# Side-chain replacements in a minibinder against a protein tyrosine phosphatase

The target was a protein tyrosine phosphatase.

Target sequence: MTKVLFVCLGNICRSPMAEGLLKKMVAEDGQSDRFLIDSAATSTYEVGRSPHKGTKKILENENVDTSQMIARQITEEDFQRFDWIIGMDQSNVEDLQRMAPTDAQHKIHLFLSRVPGKETQNVPDPYYTDNFDETYQLLTEGLKYWMQEWKKDK

Starting binder sequence: MPEFETAEEYLAYIEENGLDPAELEAEYRASDARRAGMSVEELAAFFETPSGREAEFLYLLVRAIEHERLRRRAAQ

The two are predicted to dock like this:
Amino acid sequence: MTKVLFVCLGNICRSPMAEGLLKKMVAEDGQSDRFLIDSAATSTYEVGRSPHKGTKKILENENVDTSQMIARQITEEDFQRFDWIIGMDQSNVEDLQRMAPTDAQHKIHLFLSRVPGKETQNVPDPYYTDNFDETYQLLTEGLKYWMQEWKKDK
Amino acid sequence: MPEFETAEEYLAYIEENGLDPAELEAEYRASDARRAGMSVEELAAFFETPSGREAEFLYLLVRAIEHERLRRRAAQ
């Protein structure tokens, strides 16, 4: 089983979008039983809220149900439970590195790190730009490469 | 505390008031850490207090700082 946690600052824009898109991809491949997929925030400020309306719109167009998605902060248990803890930008990765115990540091990755030519690039935060389509396109691209990695690991 | 709609407005506030982005980010992390372990209900109640509104303003400043970093990196 592959256990993946997507992380961004507030858990309302980027990380729930990645969670929803990956859940759709594995379900379409008949692989839902082989994945545990969730998302979380580094911060407390949005805890308890549903995804941003822009993220909801993207996921609804993809026929992904968002009604059970609730923003939450990453926990100590998350660092033990998940195999892959994926930050959307370098600030997320740095925060995760500060929070994680030593034996979980190797689990922390930058989302675009598997995309050739974009390995150090951040997934843009649409919170201020309102450009959810750009975020969606980069997430869709990156998830293709992540799935290649996880199929290799079985 | 002012309520703005854009990152540019928050960044202008930082500059006009001589605030240091690194100090704001450090204060943000310390403030957020103090709320570790609080329930959803406790967090909701906190953010309605004057101290909670100050913490939220700090969060919005930090979000604007991160937005500007990403914008500058994309322009390189």

All structures were modelled, so every effect on binding reported here is a prediction rather than a measurement.

## 1. R35H + F47M

In the starting binder, R35 on helix 2 hydrogen-bonded to target T44 and Y45, and both it and F47 on helix 3 packed against Y45. The predicted effect of replacing the pair was neutral, and the starting design remained the running best. H35 kept the bond to T44 and M47 still lay against Y45, while binder S31 took up a hydrogen bond to that tyrosine. Similar contacts may simply have substituted for one another.

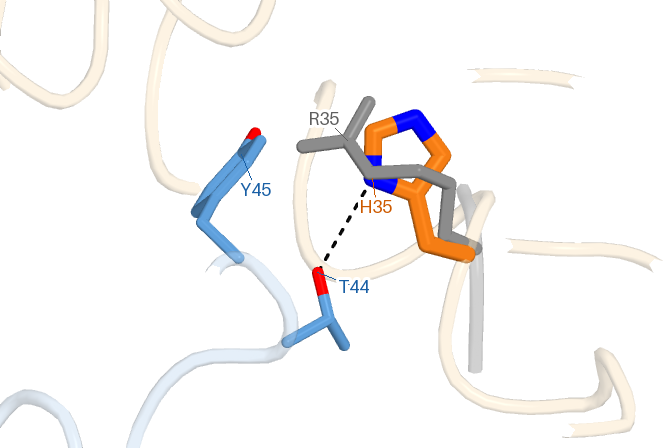
R35H beside target T44 and Y45, with the old side chain gray, the new one orange and target residues blue. The close-ups each come from a single predicted structure, whose polar contacts are dashed; the discussion ignores those that don't recur across predictions.

## 2. F47R

Binder F47, whose ring rested on target Y45, was changed on its own. The predicted effect was strongly positive, making this variant the running best. R47 hydrogen-bonded to the backbone of target T44, Y45 and V47. Arginine can donate to several carbonyls at once, which neither phenylalanine nor methionine can, and this probably outweighed its proximity to the like charge of target R49.

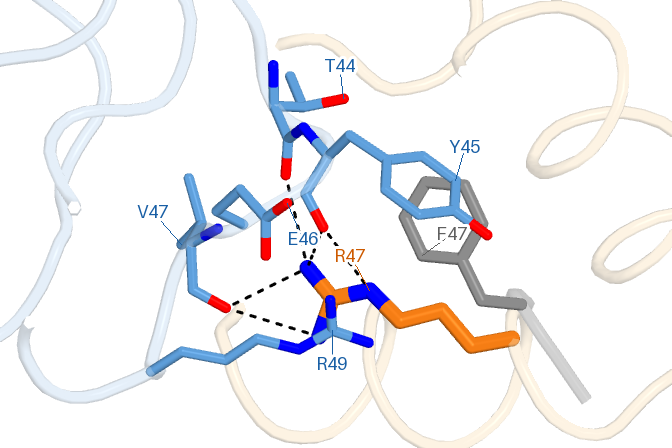
F47R with target T44, Y45, E46, V47 and R49.

## 3. L43Y

Also on helix 3, binder L43 packed against target T44 and V47. Tyrosine had a strongly negative predicted effect and was not kept. The variant could not be placed reliably on the target, so its contacts were unknown, although the longer, rigid ring may not have fitted the leucine's space.

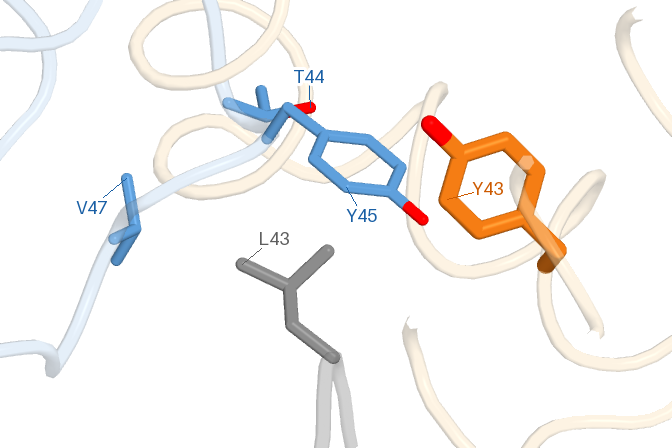
L43Y overlaid on the pose of the running best, with target T44, Y45 and V47.

## 4. L70R

Binder L70, on helix 4, lay against target D89 and N122. The predicted effect of arginine was negligible, and the running best stood. R70 found no lasting partner, despite the nearby aspartate. The leucine's packing therefore appeared to contribute little, unless small gains elsewhere offset its loss.

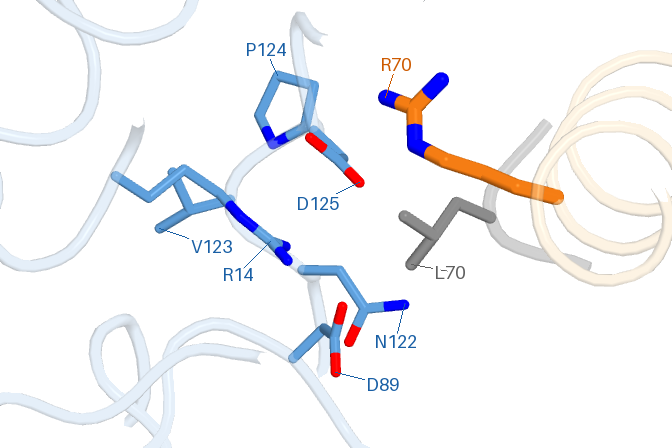
L70R among target R14, D89, N122, V123, P124 and D125.

## 5. L70E

The same leucine, still touching target D89 and N122, was next exchanged for glutamate. This replacement had a positive predicted effect and was carried forward. E70 packed against N122 and hydrogen-bonded to it. The position seemed to reward a well-placed hydrogen-bond acceptor, which neither leucine nor arginine offered.

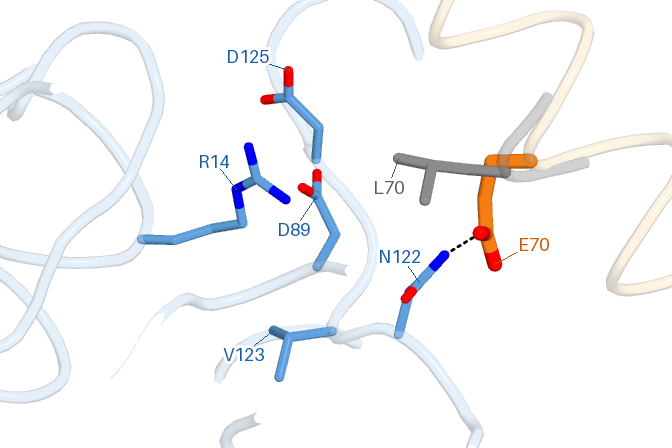
L70E near target R14, D89, N122, V123 and D125.

## 6. D32F

On helix 2, binder D32 contacted target S43, T44 and Y45 and hydrogen-bonded to both the side chain and backbone of T44. With phenylalanine the predicted effect was negative, so aspartate stayed. F32 packed against target T42, S43, D95 and M99 and made a backbone hydrogen bond with Q73, but the bonds to T44 disappeared. The new packing apparently could not repay the loss of that polar anchor.

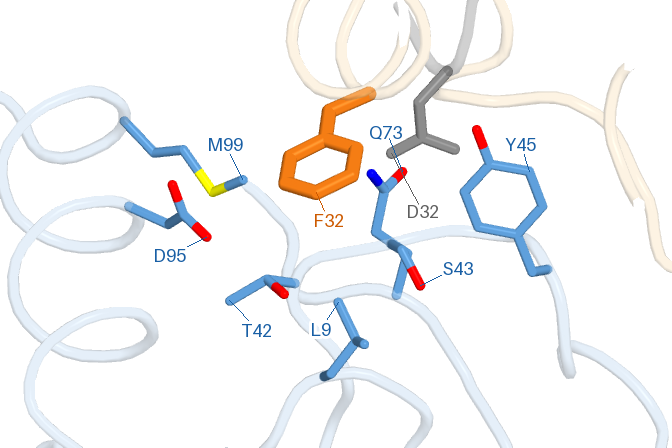
D32F with target L9, T42, S43, Y45, Q73, D95 and M99.

## 7. L60M + A64F

Binder L60 packed on target Y127 and made a backbone hydrogen bond with Y128, against which binder A64 also lay. Together, these helix 4 replacements had a strongly negative predicted effect and were discarded. Both new residues retained the old contacts, although binder A7 lost touch with Y128. Crowding around that tyrosine was plausible, but the contacts did not explain so large a decline or identify the replacement responsible.

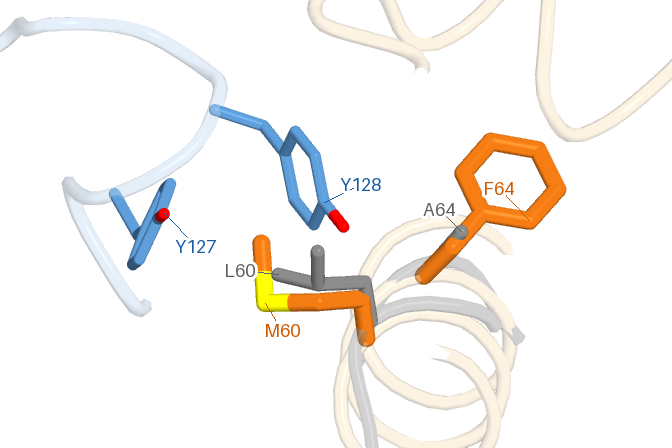
L60M + A64F against target Y127 and Y128.

## 8. Y59W

Binder Y59, on helix 4, packed against target L9, Y45 and E46 and hydrogen-bonded to E46. The predicted effect of tryptophan was negative, leaving the running best unchanged. W59 still touched Y45 and E46 but lost both the L9 contact and the hydrogen bond. Tyrosine's shape and terminal hydroxyl probably suited this site better than the broader indole.

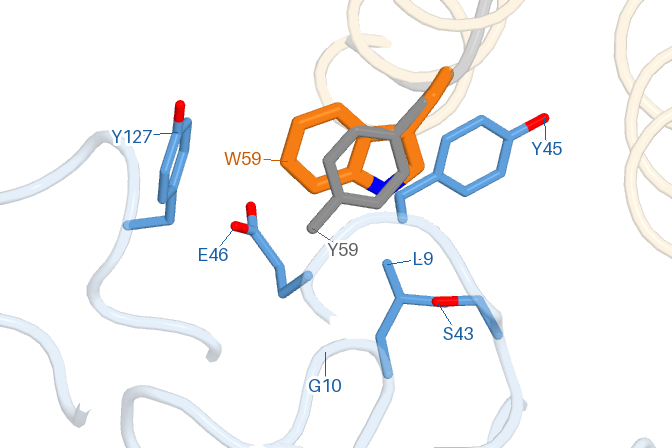
Y59W surrounded by target L9, G10, S43, Y45, E46 and Y127.

## 9. Y59R + A64S

This variant replaced binder Y59, which bridged target L9, Y45 and E46, along with A64, which touched target Y128. A strongly negative predicted effect ruled it out. No dependable binding arrangement emerged. Losing the aromatic ring or placing a hydroxyl against Y128 could each have hurt, but their contributions could not be separated.

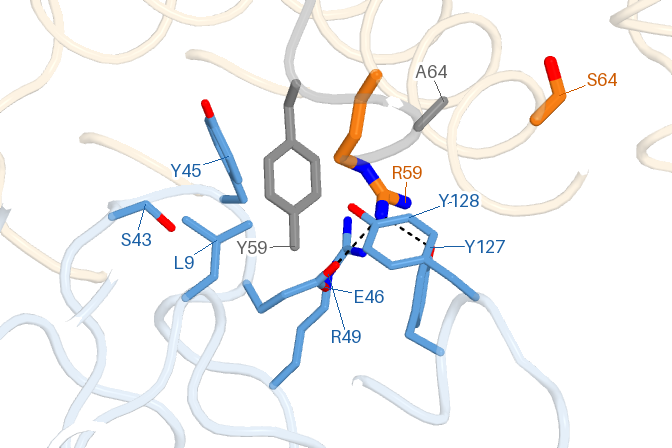
Y59R + A64S with target L9, S43, Y45, E46, R49, Y127 and Y128.

## 10. E5D

Binder E5 sat in a loop and only grazed target Y128. Shortening it to aspartate had a neutral predicted effect, and glutamate was retained. D5 remained just as peripheral, as might be expected for a conservative change at the edge of the interface.

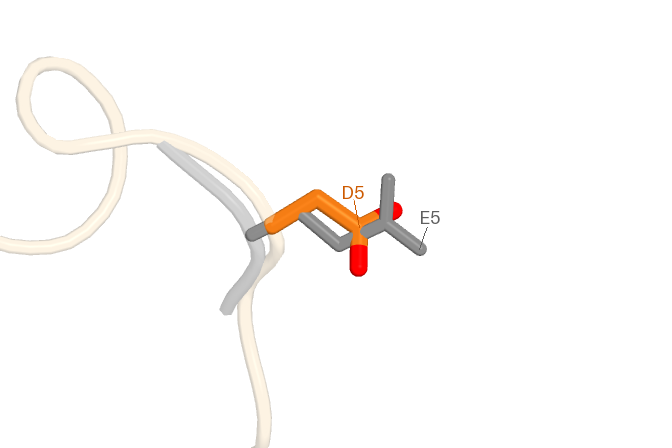
E5D, with no target residue near enough to be drawn.

## 11. E66K + H67Y

On helix 4, binder E66 hydrogen-bonded to target S91, and H67 packed on target Y128. The predicted effect was positive, and both replacements entered the running best. K66 kept the bond to S91, packed against L9 and S91, and formed a salt bridge with target D95. Y67 lay against target T129 instead of Y128. Charge pairing with D95 offered a likely explanation, although neither replacement was tested alone.

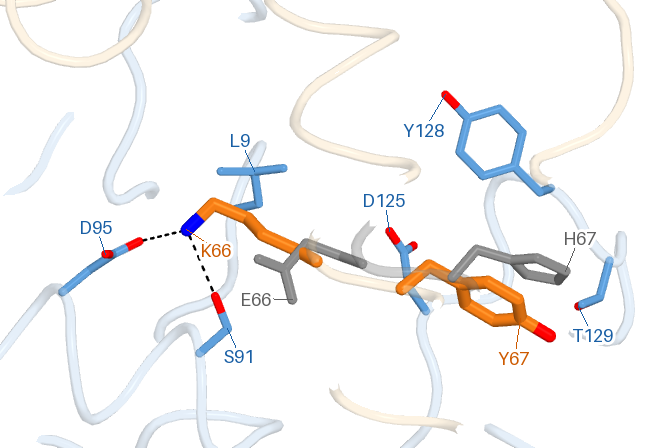
E66K + H67Y with target L9, S91, D95, D125, Y128 and T129.

## 12. E56K

Binder E56, on helix 4, made only marginal contact with target Y45. Reversing its charge gave an essentially neutral predicted effect, so the running best was unaltered. K56 made no persistent contact with the target, suggesting that charge mattered little here.

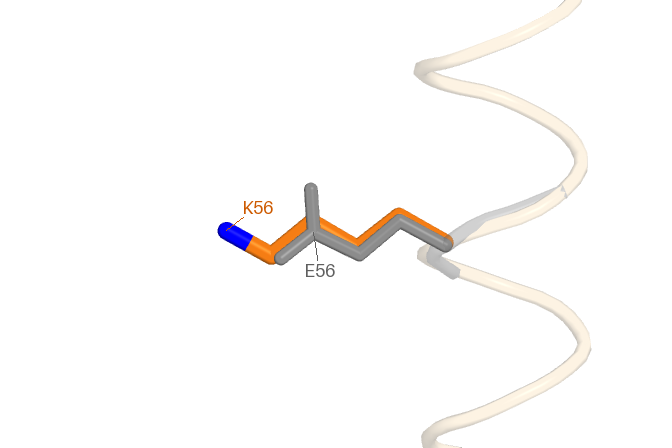
E56K, with no target residue within drawing range.

## 13. A55V + E56K

The same charge reversal was combined with a replacement of binder A55, which likewise scarcely reached target Y45. For this pair the predicted effect was positive, and it became the running best. Both V55 and K56 now packed on Y45, although binder R47 lost its bond to the target's T44 backbone. Because E56K alone had been neutral, valine probably made the difference, either through its added nonpolar surface or in cooperation with the lysine.

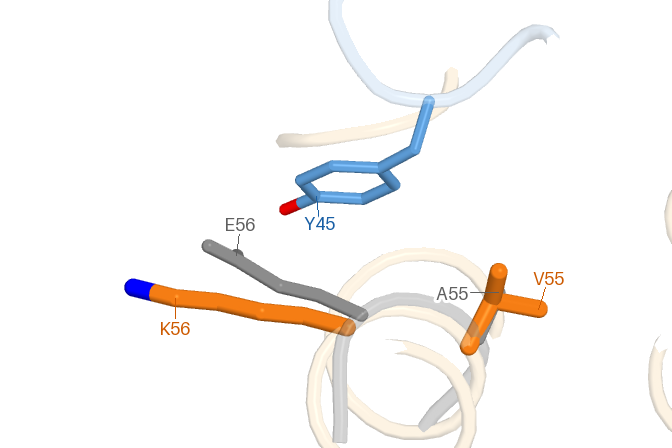
A55V + E56K beside target Y45.

## 14. R63K

Binder R63, on helix 4, packed against target L9, Y127 and Y128 and formed salt bridges with E46 and D125, despite lying near target R14. Lysine produced a negative predicted effect and was rejected. K63 preserved the packing and the bridge to D125 but not that to E46. Arginine's broad guanidinium group could apparently engage both acids, whereas a single amine reached only one.

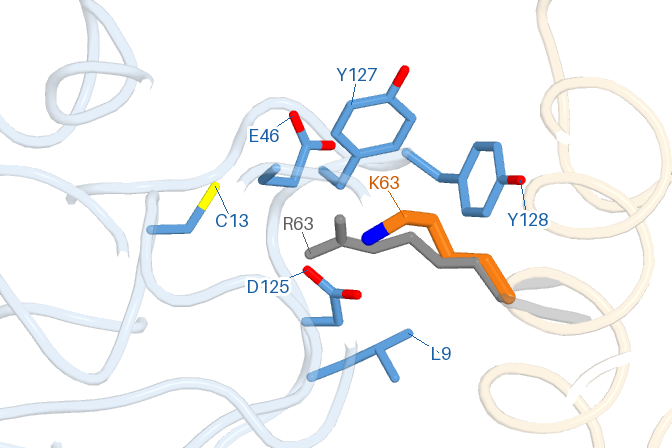
R63K among target L9, C13, E46, D125, Y127 and Y128.

## 15. Y59W + E70Q

Binder Y59 still contacted target L9, Y45 and E46. Binder E70 by now packed on target D89, Q90, S91 and N122 and hydrogen-bonded to the latter two, though it lay near the like charges of D89 and E94. The predicted effect was strongly negative, and neither replacement was adopted. W59 again lost L9 and the bond to E46, while Q70 touched only D89 and N122, without hydrogen bonds. The decline exceeded that for Y59W alone, hinting that the carboxylate mattered, although the running best had changed in between.

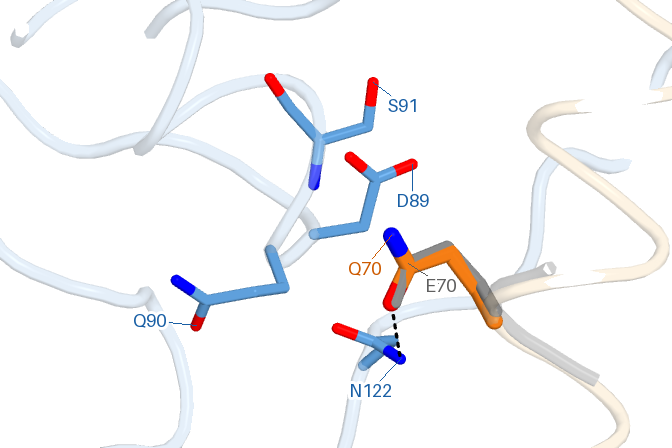
E70Q with target D89, Q90, S91 and N122.

## 16. A36S + V55K

Binder A36, in a loop, lightly brushed target T44 and Q73, while V55 packed on target Y45. Here the predicted effect was negative, and the running best was kept. S36 gained a hydrogen bond to Q73, but K55 had no stable target contact. Lost packing on Y45 may have outweighed the new bond, consistent with variant 13, though the two replacements were not separated.

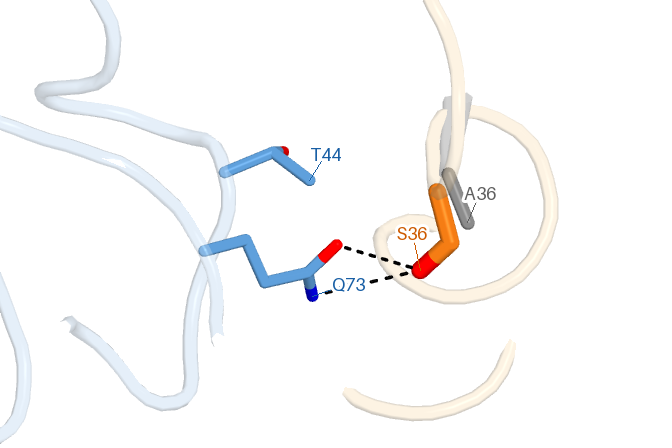
A36S next to target T44 and Q73.

## The best design and what the target favors

Variant 13 was the best overall, carrying F47R + A55V + E56K + E66K + H67Y + L70E. Relative to the start, the predicted effect was strongly positive, and the interface was modelled with confidence.

Final binder sequence: MPEFETAEEYLAYIEENGLDPAELEAEYRASDARRAGMSVEELAAFRETPSGREVKFLYLLVRAIKYERERRRAAQ

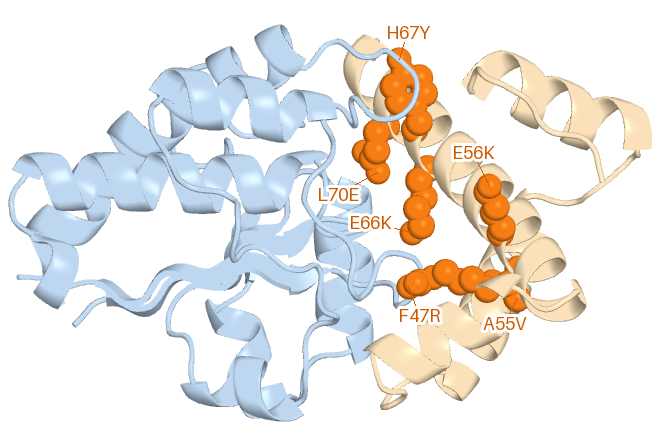
The final complex, with the target pale blue, the binder pale orange and side chains differing from the start shown as orange spheres.

Around target residues T44 to V47, the predictions favored close packing combined with precise hydrogen bonds. The binder did best with arginine at 47 to engage the target backbone, aspartate at 32 to hold T44, leucine at 43 against V47, and a compact nonpolar residue such as valine at 55 against Y45.

Along binder helix 4, they favored tyrosine at 59 to reach both L9 and E46, and arginine at 63 to pair with E46 and D125. Leucine at 60 and alanine at 64 suited target Y127 and Y128, on the evidence of paired replacements only. Further along, glutamate at 70 accepted hydrogen bonds from target S91 and N122, and lysine at 66, introduced with tyrosine at 67, complemented target D95.

The predictions argued against aromatic rings at binder positions 32 and 43, and against even the conservative replacements Y59W and R63K, each of which gave up a polar link to target E46. Changes at the peripheral positions 5 and 56 offered little on their own.